# A nanobody against a ribonuclease P protein

Our target is the protein component of ribonuclease P, the enzyme that trims precursor tRNAs, from an unclassified Candidatus Hydrogenedentes bacterium.

Target sequence: MTGAASQRYFFPRTARITNKPLFQRVFSQGEKLWGRVFVCYVLVDAACERRLGLVVSRKVGGAVARNRVKRHIREFFRRNQHCMTPGLQLVVVARAPSATLSGTDCADELERLLGKHLRRDA

Starting nanobody: QVQLVESGGGSVQAGGSLRLSCAASGNTSSILAMGWFRQAPGKEREGVAALYTGTGSTYYADSVKGRFTVSLDNAKNTVYLQMNSLKPEDTALYYCAAMSLEDFDPDNFWSGFDYWGQGTQVTVSA

Predicted complex (target, then binder):
């Protein structure tokens, strides 16, 4: 695994939801996608870059578990953002069962939840 | 740490109005939502009205829609509950509450409120 492979996982600051009004807008106006281990909220703003926001509470576990879940979600976003609807504002809320997911299981769950908002070639 | 202090409770006859106030202090930048709960004697605490502090989007219990209005003064970090057309059934101890982003509960919006005031009594007589 070389530096070129690591760079494909870059998650720039402009791809992060970092302000309260945007979180609140996505929570109040966005489409809610229910899953066993995650709840995703999606709002499309064609004028904006795709963005990811995370909500991983203490219900998921201690700091190690929470950081692991956050890493899995960020890896999924980095690897798949070009297949997501342009302008997608995505907030992922982790539920307690997410704590035990592998990175592969996390990606599978998020892909299933996003459905039409993530398109892969046949 | 967030601290919440309510005021404005009291007694009023049915049909009357009251306005509750709640001042927030401490780490208020972490607050996603503020609002009001109430608990009548022998009943469980219930959500009444709340708003997101950034967008102002509001939520109301069905029993108070059209009668109660929640609002926010960002400059004072103060949330208000204007209660009009009060009924005896509105008699309760009213609590101010706040939710941080990390406590957001997608299954039940009202379950994410983790900061609480001491409560202020509202009594509506027939």
């Amino acid at each position: 695994m070389t530096g070129a492979a690591s760079q494909r996982y870059f998650f720039p600051r402009t791809a992060r939801i970092t302000n309260k009004p945007l979180f609140q807008r996505v929570f109040s106006q966005g489409e809610k996608l229910w899953g066993r281990v995650f709840v995703c909220y999606v709002l499309v703003d064609a004028a904006c870059e795709r963005r990811l926001g995370l909500v991983v509470s203490r219900k998921v576990g201690g700091a190690v578990a929470r950081n692991r879940v956050k890493r899995h979600i960020r890896e999924f976003f980095r690897r798949n953002q070009h297949c997501m609807t342009p302008g997608l504002q995505l907030v992922v809320v982790a539920r307690a069962p997410s704590a035990t997911l592998s990175g592969t299981d996390c990606a599978d769950e998020l892909e299933r939840l996003l459905g039409k908002h993530l398109r892969r070639d046949a | 740490q967030v601290q919440l202090v309510e005021s404005g409770g009291g007694s009023v006859q049915a049909g009357g109005s009251l306005r509750l106030s709640c001042a927030a202090s401490g780490n208020t930048s972490s607050i996603l939502a503020m609002g009001w709960f109430r608990q009548a004697p022998g009943k469980e605490r219930e959500g009444v009205a709340a708003l997101y502090t950034g967008t102002g989007s509001t939520y109301y219990a069905d029993s108070v829609k059209g009668r109660f209005t929640v609002s926010l003064d960002n400059a004072k970090n103060t949330v208000y509950l204007q209660m009009n057309s009060l009924k005896p059934e509105d008699t309760a101890l009213y609590y101010c509450a706040a939710m941080s982003l990390e406590d957001f509960d997608p299954d039940n919006f009202w379950s994410g409120f983790d900061y609480w005031g001491q409560g202020t009594q509202v009594t509506v007589s027939a």

The site spans a helical stretch containing Lys20, Phe23, Gln24 and Phe27, strands bearing Trp34, Val39, Tyr41, Val55 and Val93, and the nearby Lys59 and Arg95. Numbering runs sequentially along each chain, without an antibody scheme.

Every structure and outcome we discuss is computed, and none is measured. Each variant changes the nanobody and is compared with the baseline, the best design so far.

## 1. L101P

We begin in CDR3 with L101P, and predicted affinity is lower. Leu101 rests against the target's Phe23, Phe27 and Val55. Proline yields no reliable pose, perhaps because it shortens that hydrophobic reach and constrains the loop.

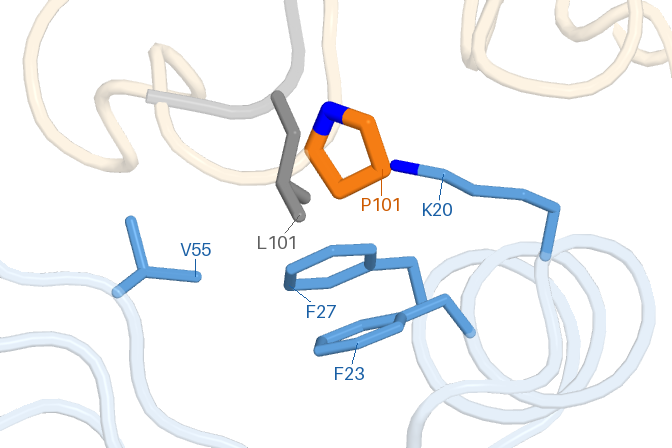
L101P beside target Phe23, Phe27 and Val55, with the old side chain gray, the new one orange and target residues blue. Only one of the repeated predictions is pictured each time, with dashes for its possible hydrogen bonds; the text follows the consensus of the predictions, so the two can differ.

## 2. L32I

With L32I in CDR1, predicted affinity is essentially unchanged. Like leucine, isoleucine touches the target's Gln24 and Phe27 and hydrogen-bonds to Gln24 through its backbone. An added contact with Lys20 brings no clear benefit, so leucine stays.

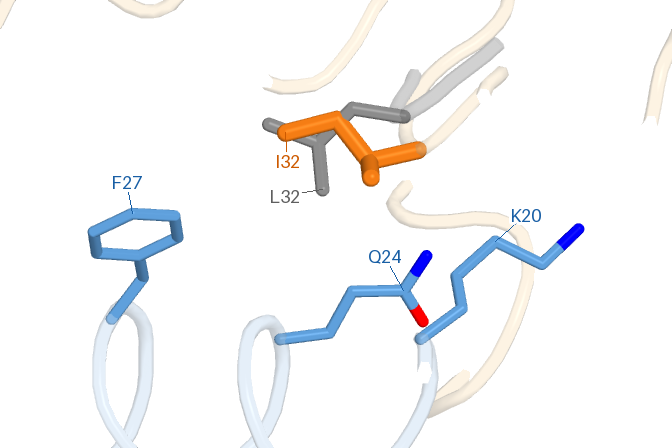
L32I near target Lys20, Gln24 and Phe27.

## 3. F104L

Back in CDR3, F104L is expected to hurt. Phe104 lies against the target's Phe27, Tyr41 and Val93, whereas the leucine variant cannot be placed with confidence. This aromatic patch may need a flat ring opposite it.

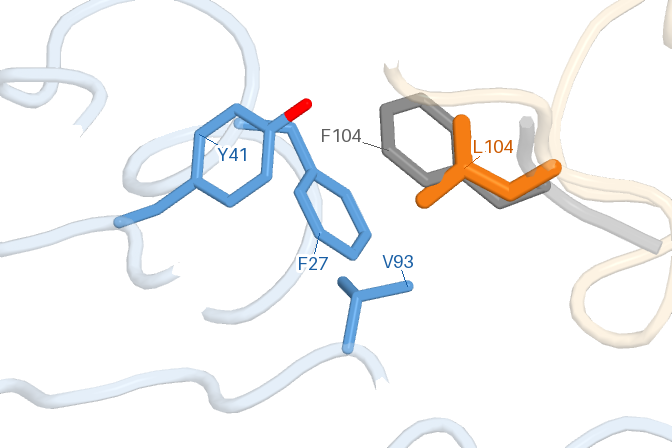
F104L with target Phe27, Tyr41 and Val93.

## 4. L32S

The modelled interaction gets weaker with L32S, and the pose becomes uncertain. Serine is small and polar, so it probably cannot replace leucine's packing against the target's Gln24 and Phe27.

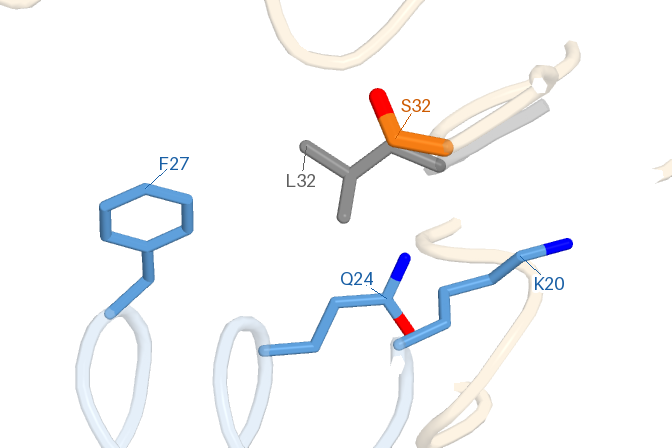
L32S alongside target Lys20, Gln24 and Phe27.

## 5. D107Q

D107Q, in CDR3, is predicted to diminish binding. Asp107 leans on the target's Trp34 and forms a salt bridge with Arg95. Neutral glutamine cannot supply that charge pairing, which may be why no dependable pose emerges.

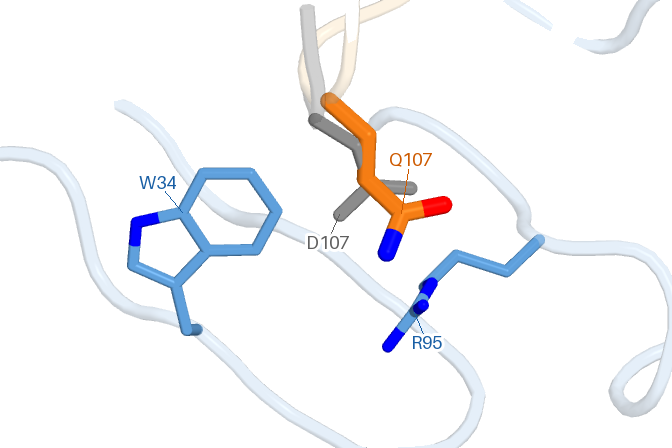
D107Q beside target Trp34 and Arg95.

## 6. L32F

Now take L32F: predicted affinity is much higher. Phenylalanine keeps leucine's contacts with the target's Gln24 and Phe27 and extends to Lys20 and Phe23. The broad ring plausibly covers this helical surface more fully.

Meanwhile, the binder's Tyr52 loses contact with target Ser28, and its Thr53 loses a hydrogen bond to Gln24. This variant becomes the baseline.

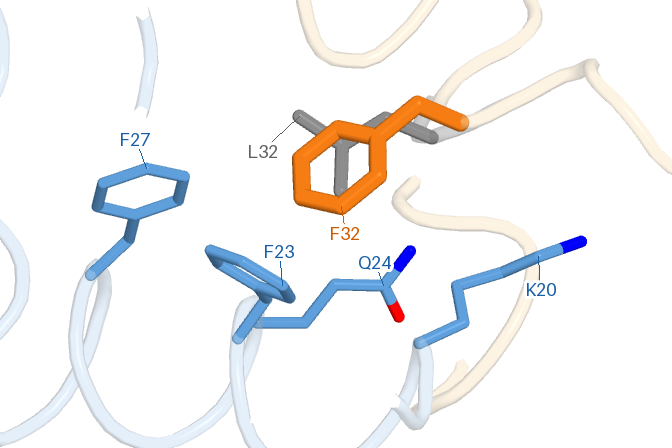
L32F among target Lys20, Phe23, Gln24 and Phe27.

## 7. F32I and G54R

When we pair F32I with G54R in CDR2, the modelled interface deteriorates sharply, leaving no trustworthy pose. The ring that reaches target Phe23 is gone, and a long, positive side chain replaces a glycine whose backbone bonds to Gln24. This variant alone cannot separate the effects.

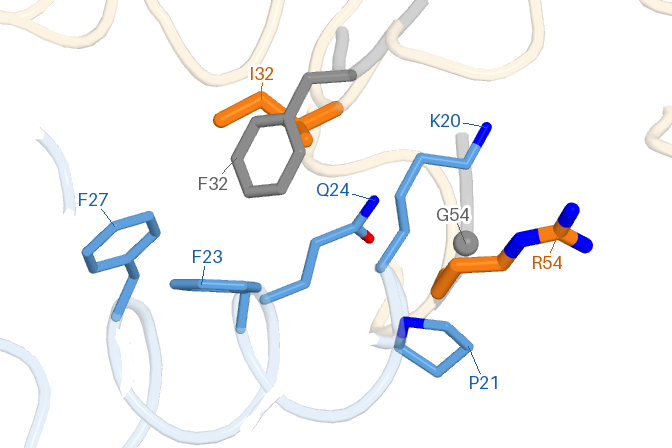
F32I and G54R with target Lys20, Pro21, Phe23, Gln24 and Phe27.

## 8. G54H

G54H is expected to hurt badly. Gly54 sits close enough to hydrogen-bond to the target's Gln24, and histidine's bulky ring may not fit there. Without a credible pose, that remains an inference.

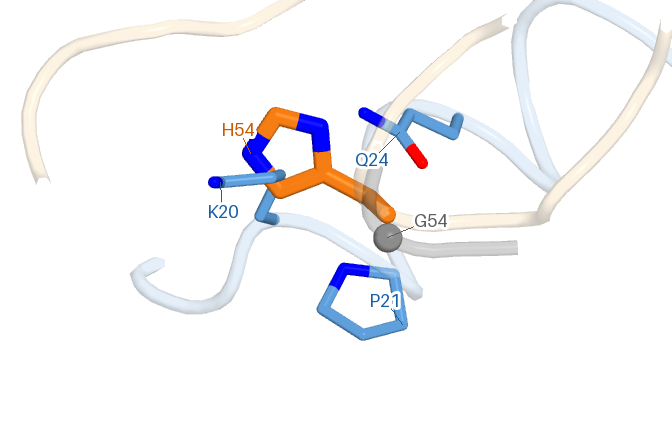
G54H laid onto the earlier design's pose, near target Lys20, Pro21 and Gln24.

## 9. G54A

G54A leaves the modelled interaction about as strong as before. Alanine preserves the backbone bond to target Gln24 and adds contact with Lys20 and Pro21. Lys20 also trades a hydrogen bond with the binder's Thr53 for one with the backbone of its Ser29. A methyl group seems to fit without helping, so we keep glycine.

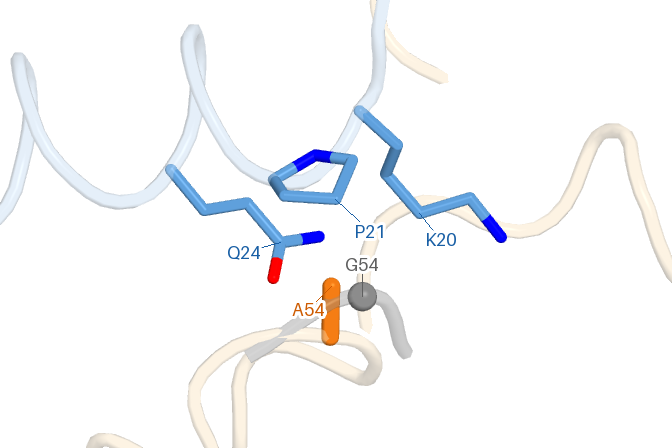
G54A next to target Lys20, Pro21 and Gln24.

## 10. I31R and P106L

Together, I31R in CDR1 and P106L in CDR3 are predicted to diminish binding greatly, and the pose is unresolved. In the baseline, Ile31's backbone bonds to target Lys20. Pro106 bonds through its backbone to target Lys32 and nestles against Val39, Tyr41 and Val93. Added charge near Lys20, lost loop rigidity, or both could be responsible.

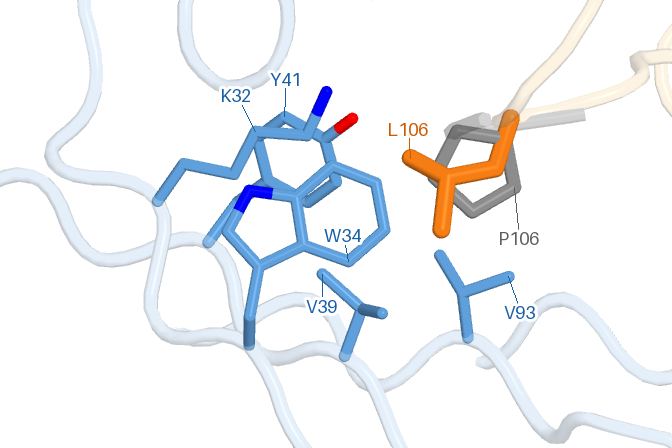
P106L with target Lys32, Trp34, Val39, Tyr41 and Val93.

## 11. Y52N

Predicted affinity is far lower with Y52N in CDR2. Asparagine replaces tyrosine's packing against target Gln24 with a hydrogen bond, and new contacts appear elsewhere, including a salt bridge from binder Asp114 to target Arg58.

But notice the binder's Phe32: it loses Lys20, Phe23 and its backbone bond to Gln24. Tyr52 may help hold that ring in position.

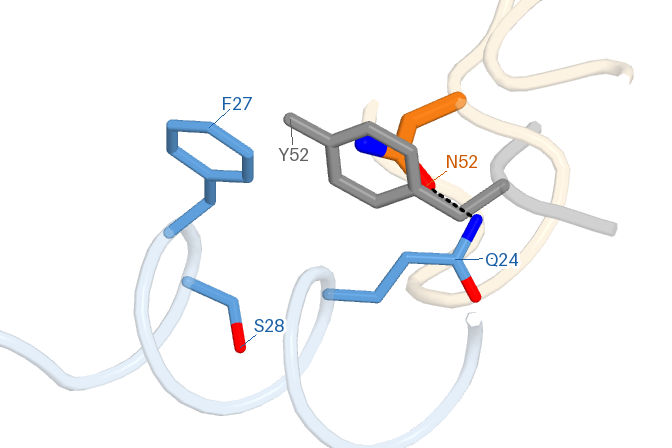
Y52N near target Gln24, Phe27 and Ser28.

## 12. G54D

For G54D, predicted affinity holds roughly steady. Aspartate keeps the backbone bond to target Gln24, adds further hydrogen bonding there, touches Pro21 and forms a salt bridge with Lys20. Again Lys20 swaps the binder's Thr53 for Ser29. That exchange, or the cost of shedding water, may offset the gains, and glycine remains.

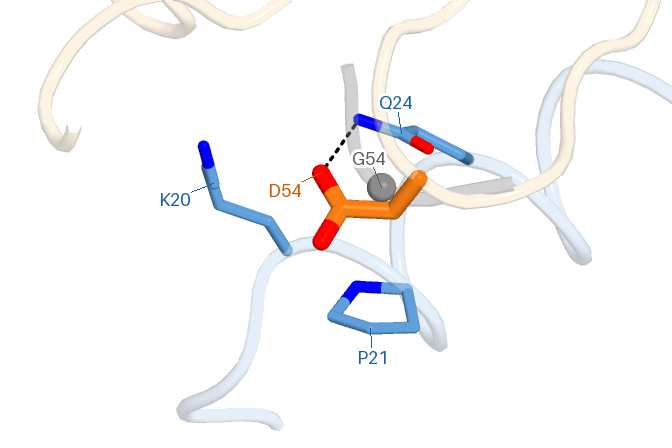
G54D beside target Lys20, Pro21 and Gln24.

## 13. F104V and S111G

Combining F104V and S111G in CDR3 makes the modelled interaction weaker. Valine still touches the target's Phe27 but loses Tyr41, while position 111 has no lasting target contact either way. The missing ring is the likelier cause, although glycine could also loosen the loop.

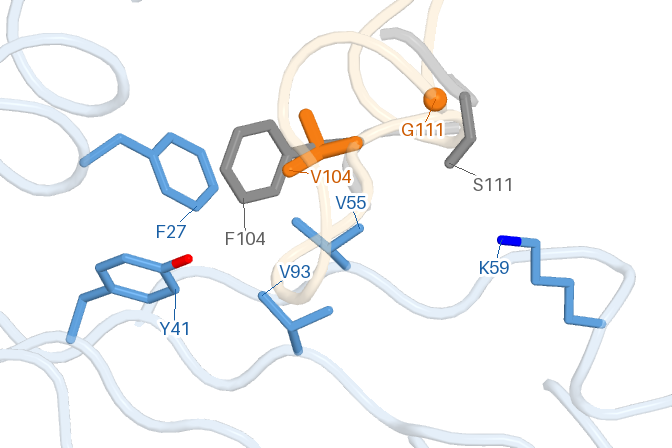
F104V and S111G with target Phe27, Tyr41, Val55, Lys59 and Val93.

## 14. D105L

With D105L in CDR3, the modelled interface deteriorates. Aspartate forms a salt bridge with the target's Lys59, which leucine only grazes. The binder's Pro106 gains contact with target Trp34, apparently too little to replace the charge pair.

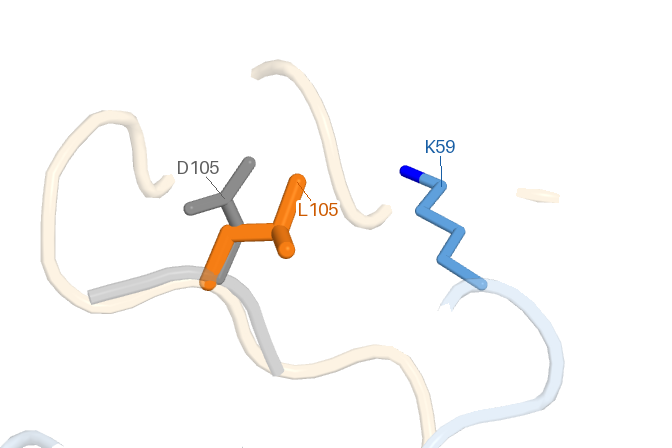
D105L opposite target Lys59.

## 15. F104Y and D114A

F104Y and D114A, both in CDR3, are together predicted to boost binding. Tyrosine retains the ring's packing on target Phe27 and Tyr41 and adds a hydrogen bond to Tyr41. Position 114 makes no persistent target contact before or after. The new bond is an appealing explanation, but neither change is tested alone. Both enter the baseline.

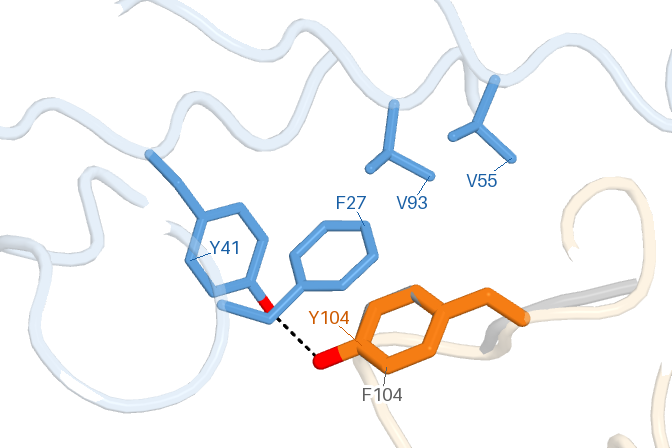
F104Y among target Phe27, Tyr41, Val55 and Val93.

## 16. S57T

The modelled interaction gets stronger with S57T in CDR2. Serine and threonine both just brush the target's Ser28, so the contacts do not explain the gain. We carry threonine forward.

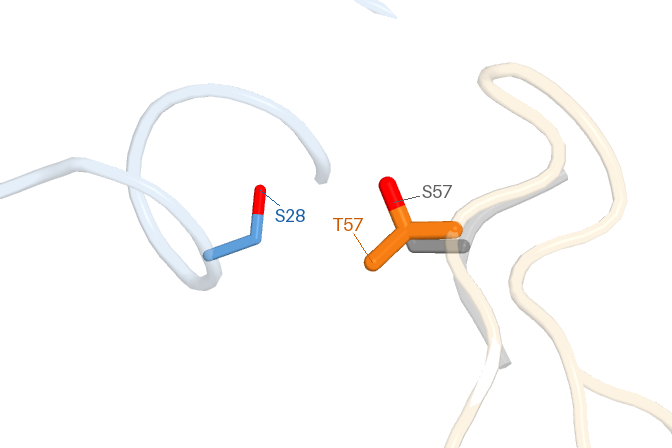
S57T near target Ser28.

## 17. F32P

F32P makes predicted affinity much lower, with no convincing pose. Proline removes the ring spanning target Lys20, Phe23, Gln24 and Phe27. It also lacks a backbone NH and restricts the loop, which could disturb the bond to Gln24.

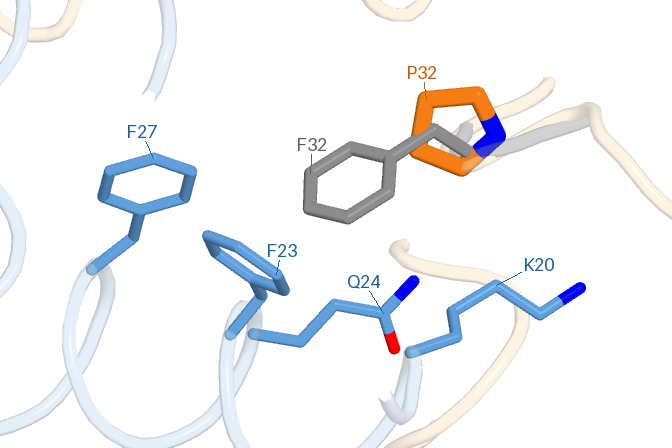
F32P laid onto the earlier design's pose, with target Lys20, Phe23, Gln24 and Phe27.

## 18. G54R

On its own, G54R is expected to hurt severely. Arginine keeps the backbone bond to target Gln24 and touches Lys20 and Pro21. Lys20 again switches from the binder's Thr53 to Ser29, and binder Glu102 gains a salt bridge with target Arg58.

Alanine and aspartate cause the same switch harmlessly, so bulk or positive charge beside Lys20 is the more plausible problem. This change may also account for much of variant 7's decline.

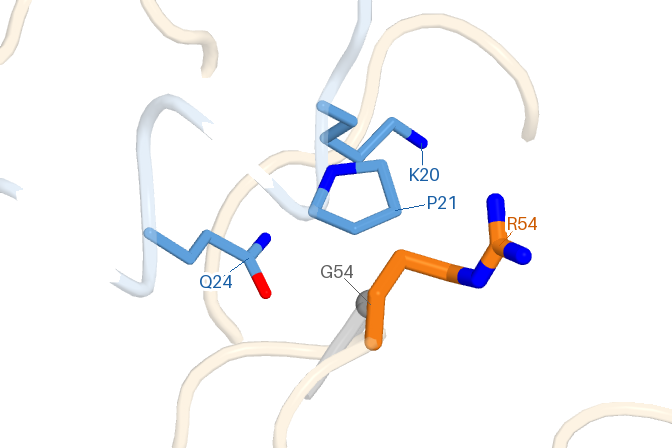
G54R next to target Lys20, Pro21 and Gln24.

## What this target wants

The best design is variant 16, carrying L32F, S57T, F104Y and D114A. Its interface is confidently modelled, and its predicted affinity is much higher than at the start.

Final nanobody: QVQLVESGGGSVQAGGSLRLSCAASGNTSSIFAMGWFRQAPGKEREGVAALYTGTGTTYYADSVKGRFTVSLDNAKNTVYLQMNSLKPEDTALYYCAAMSLEDYDPDNFWSGFAYWGQGTQVTVSA

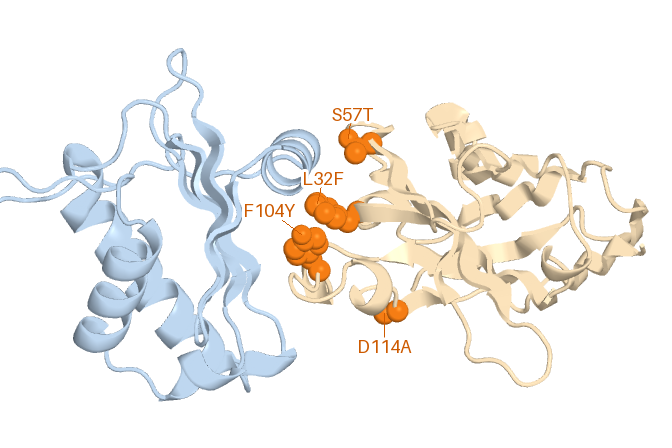
The final complex, with the target pale blue, the binder pale orange and side chains that differ from the start as orange spheres.

So what do the predictions favor? Against the target's helix, they favor phenylalanine at binder position 32, tyrosine at 52 and leucine at 101. At 104 they favor an aromatic ring facing target Phe27 and Tyr41, with tyrosine in the best design. They also favor aspartates at 105 and 107, paired with target Lys59 and Arg95. Threonine at binder position 57 is preferred for unclear reasons, and Pro106 is worth retaining, though it is never changed alone.

At binder position 54, glycine, alanine and aspartate fare alike, while histidine and arginine are strongly disfavored. The models also argue against proline at 32 or 101, small polar residues at 32 or 52, aliphatic replacements at 104, and neutralizing 105 or 107. Extra contacts alone do not guarantee higher predicted affinity: this site appears to reward well-fitted rings and well-placed negative charges.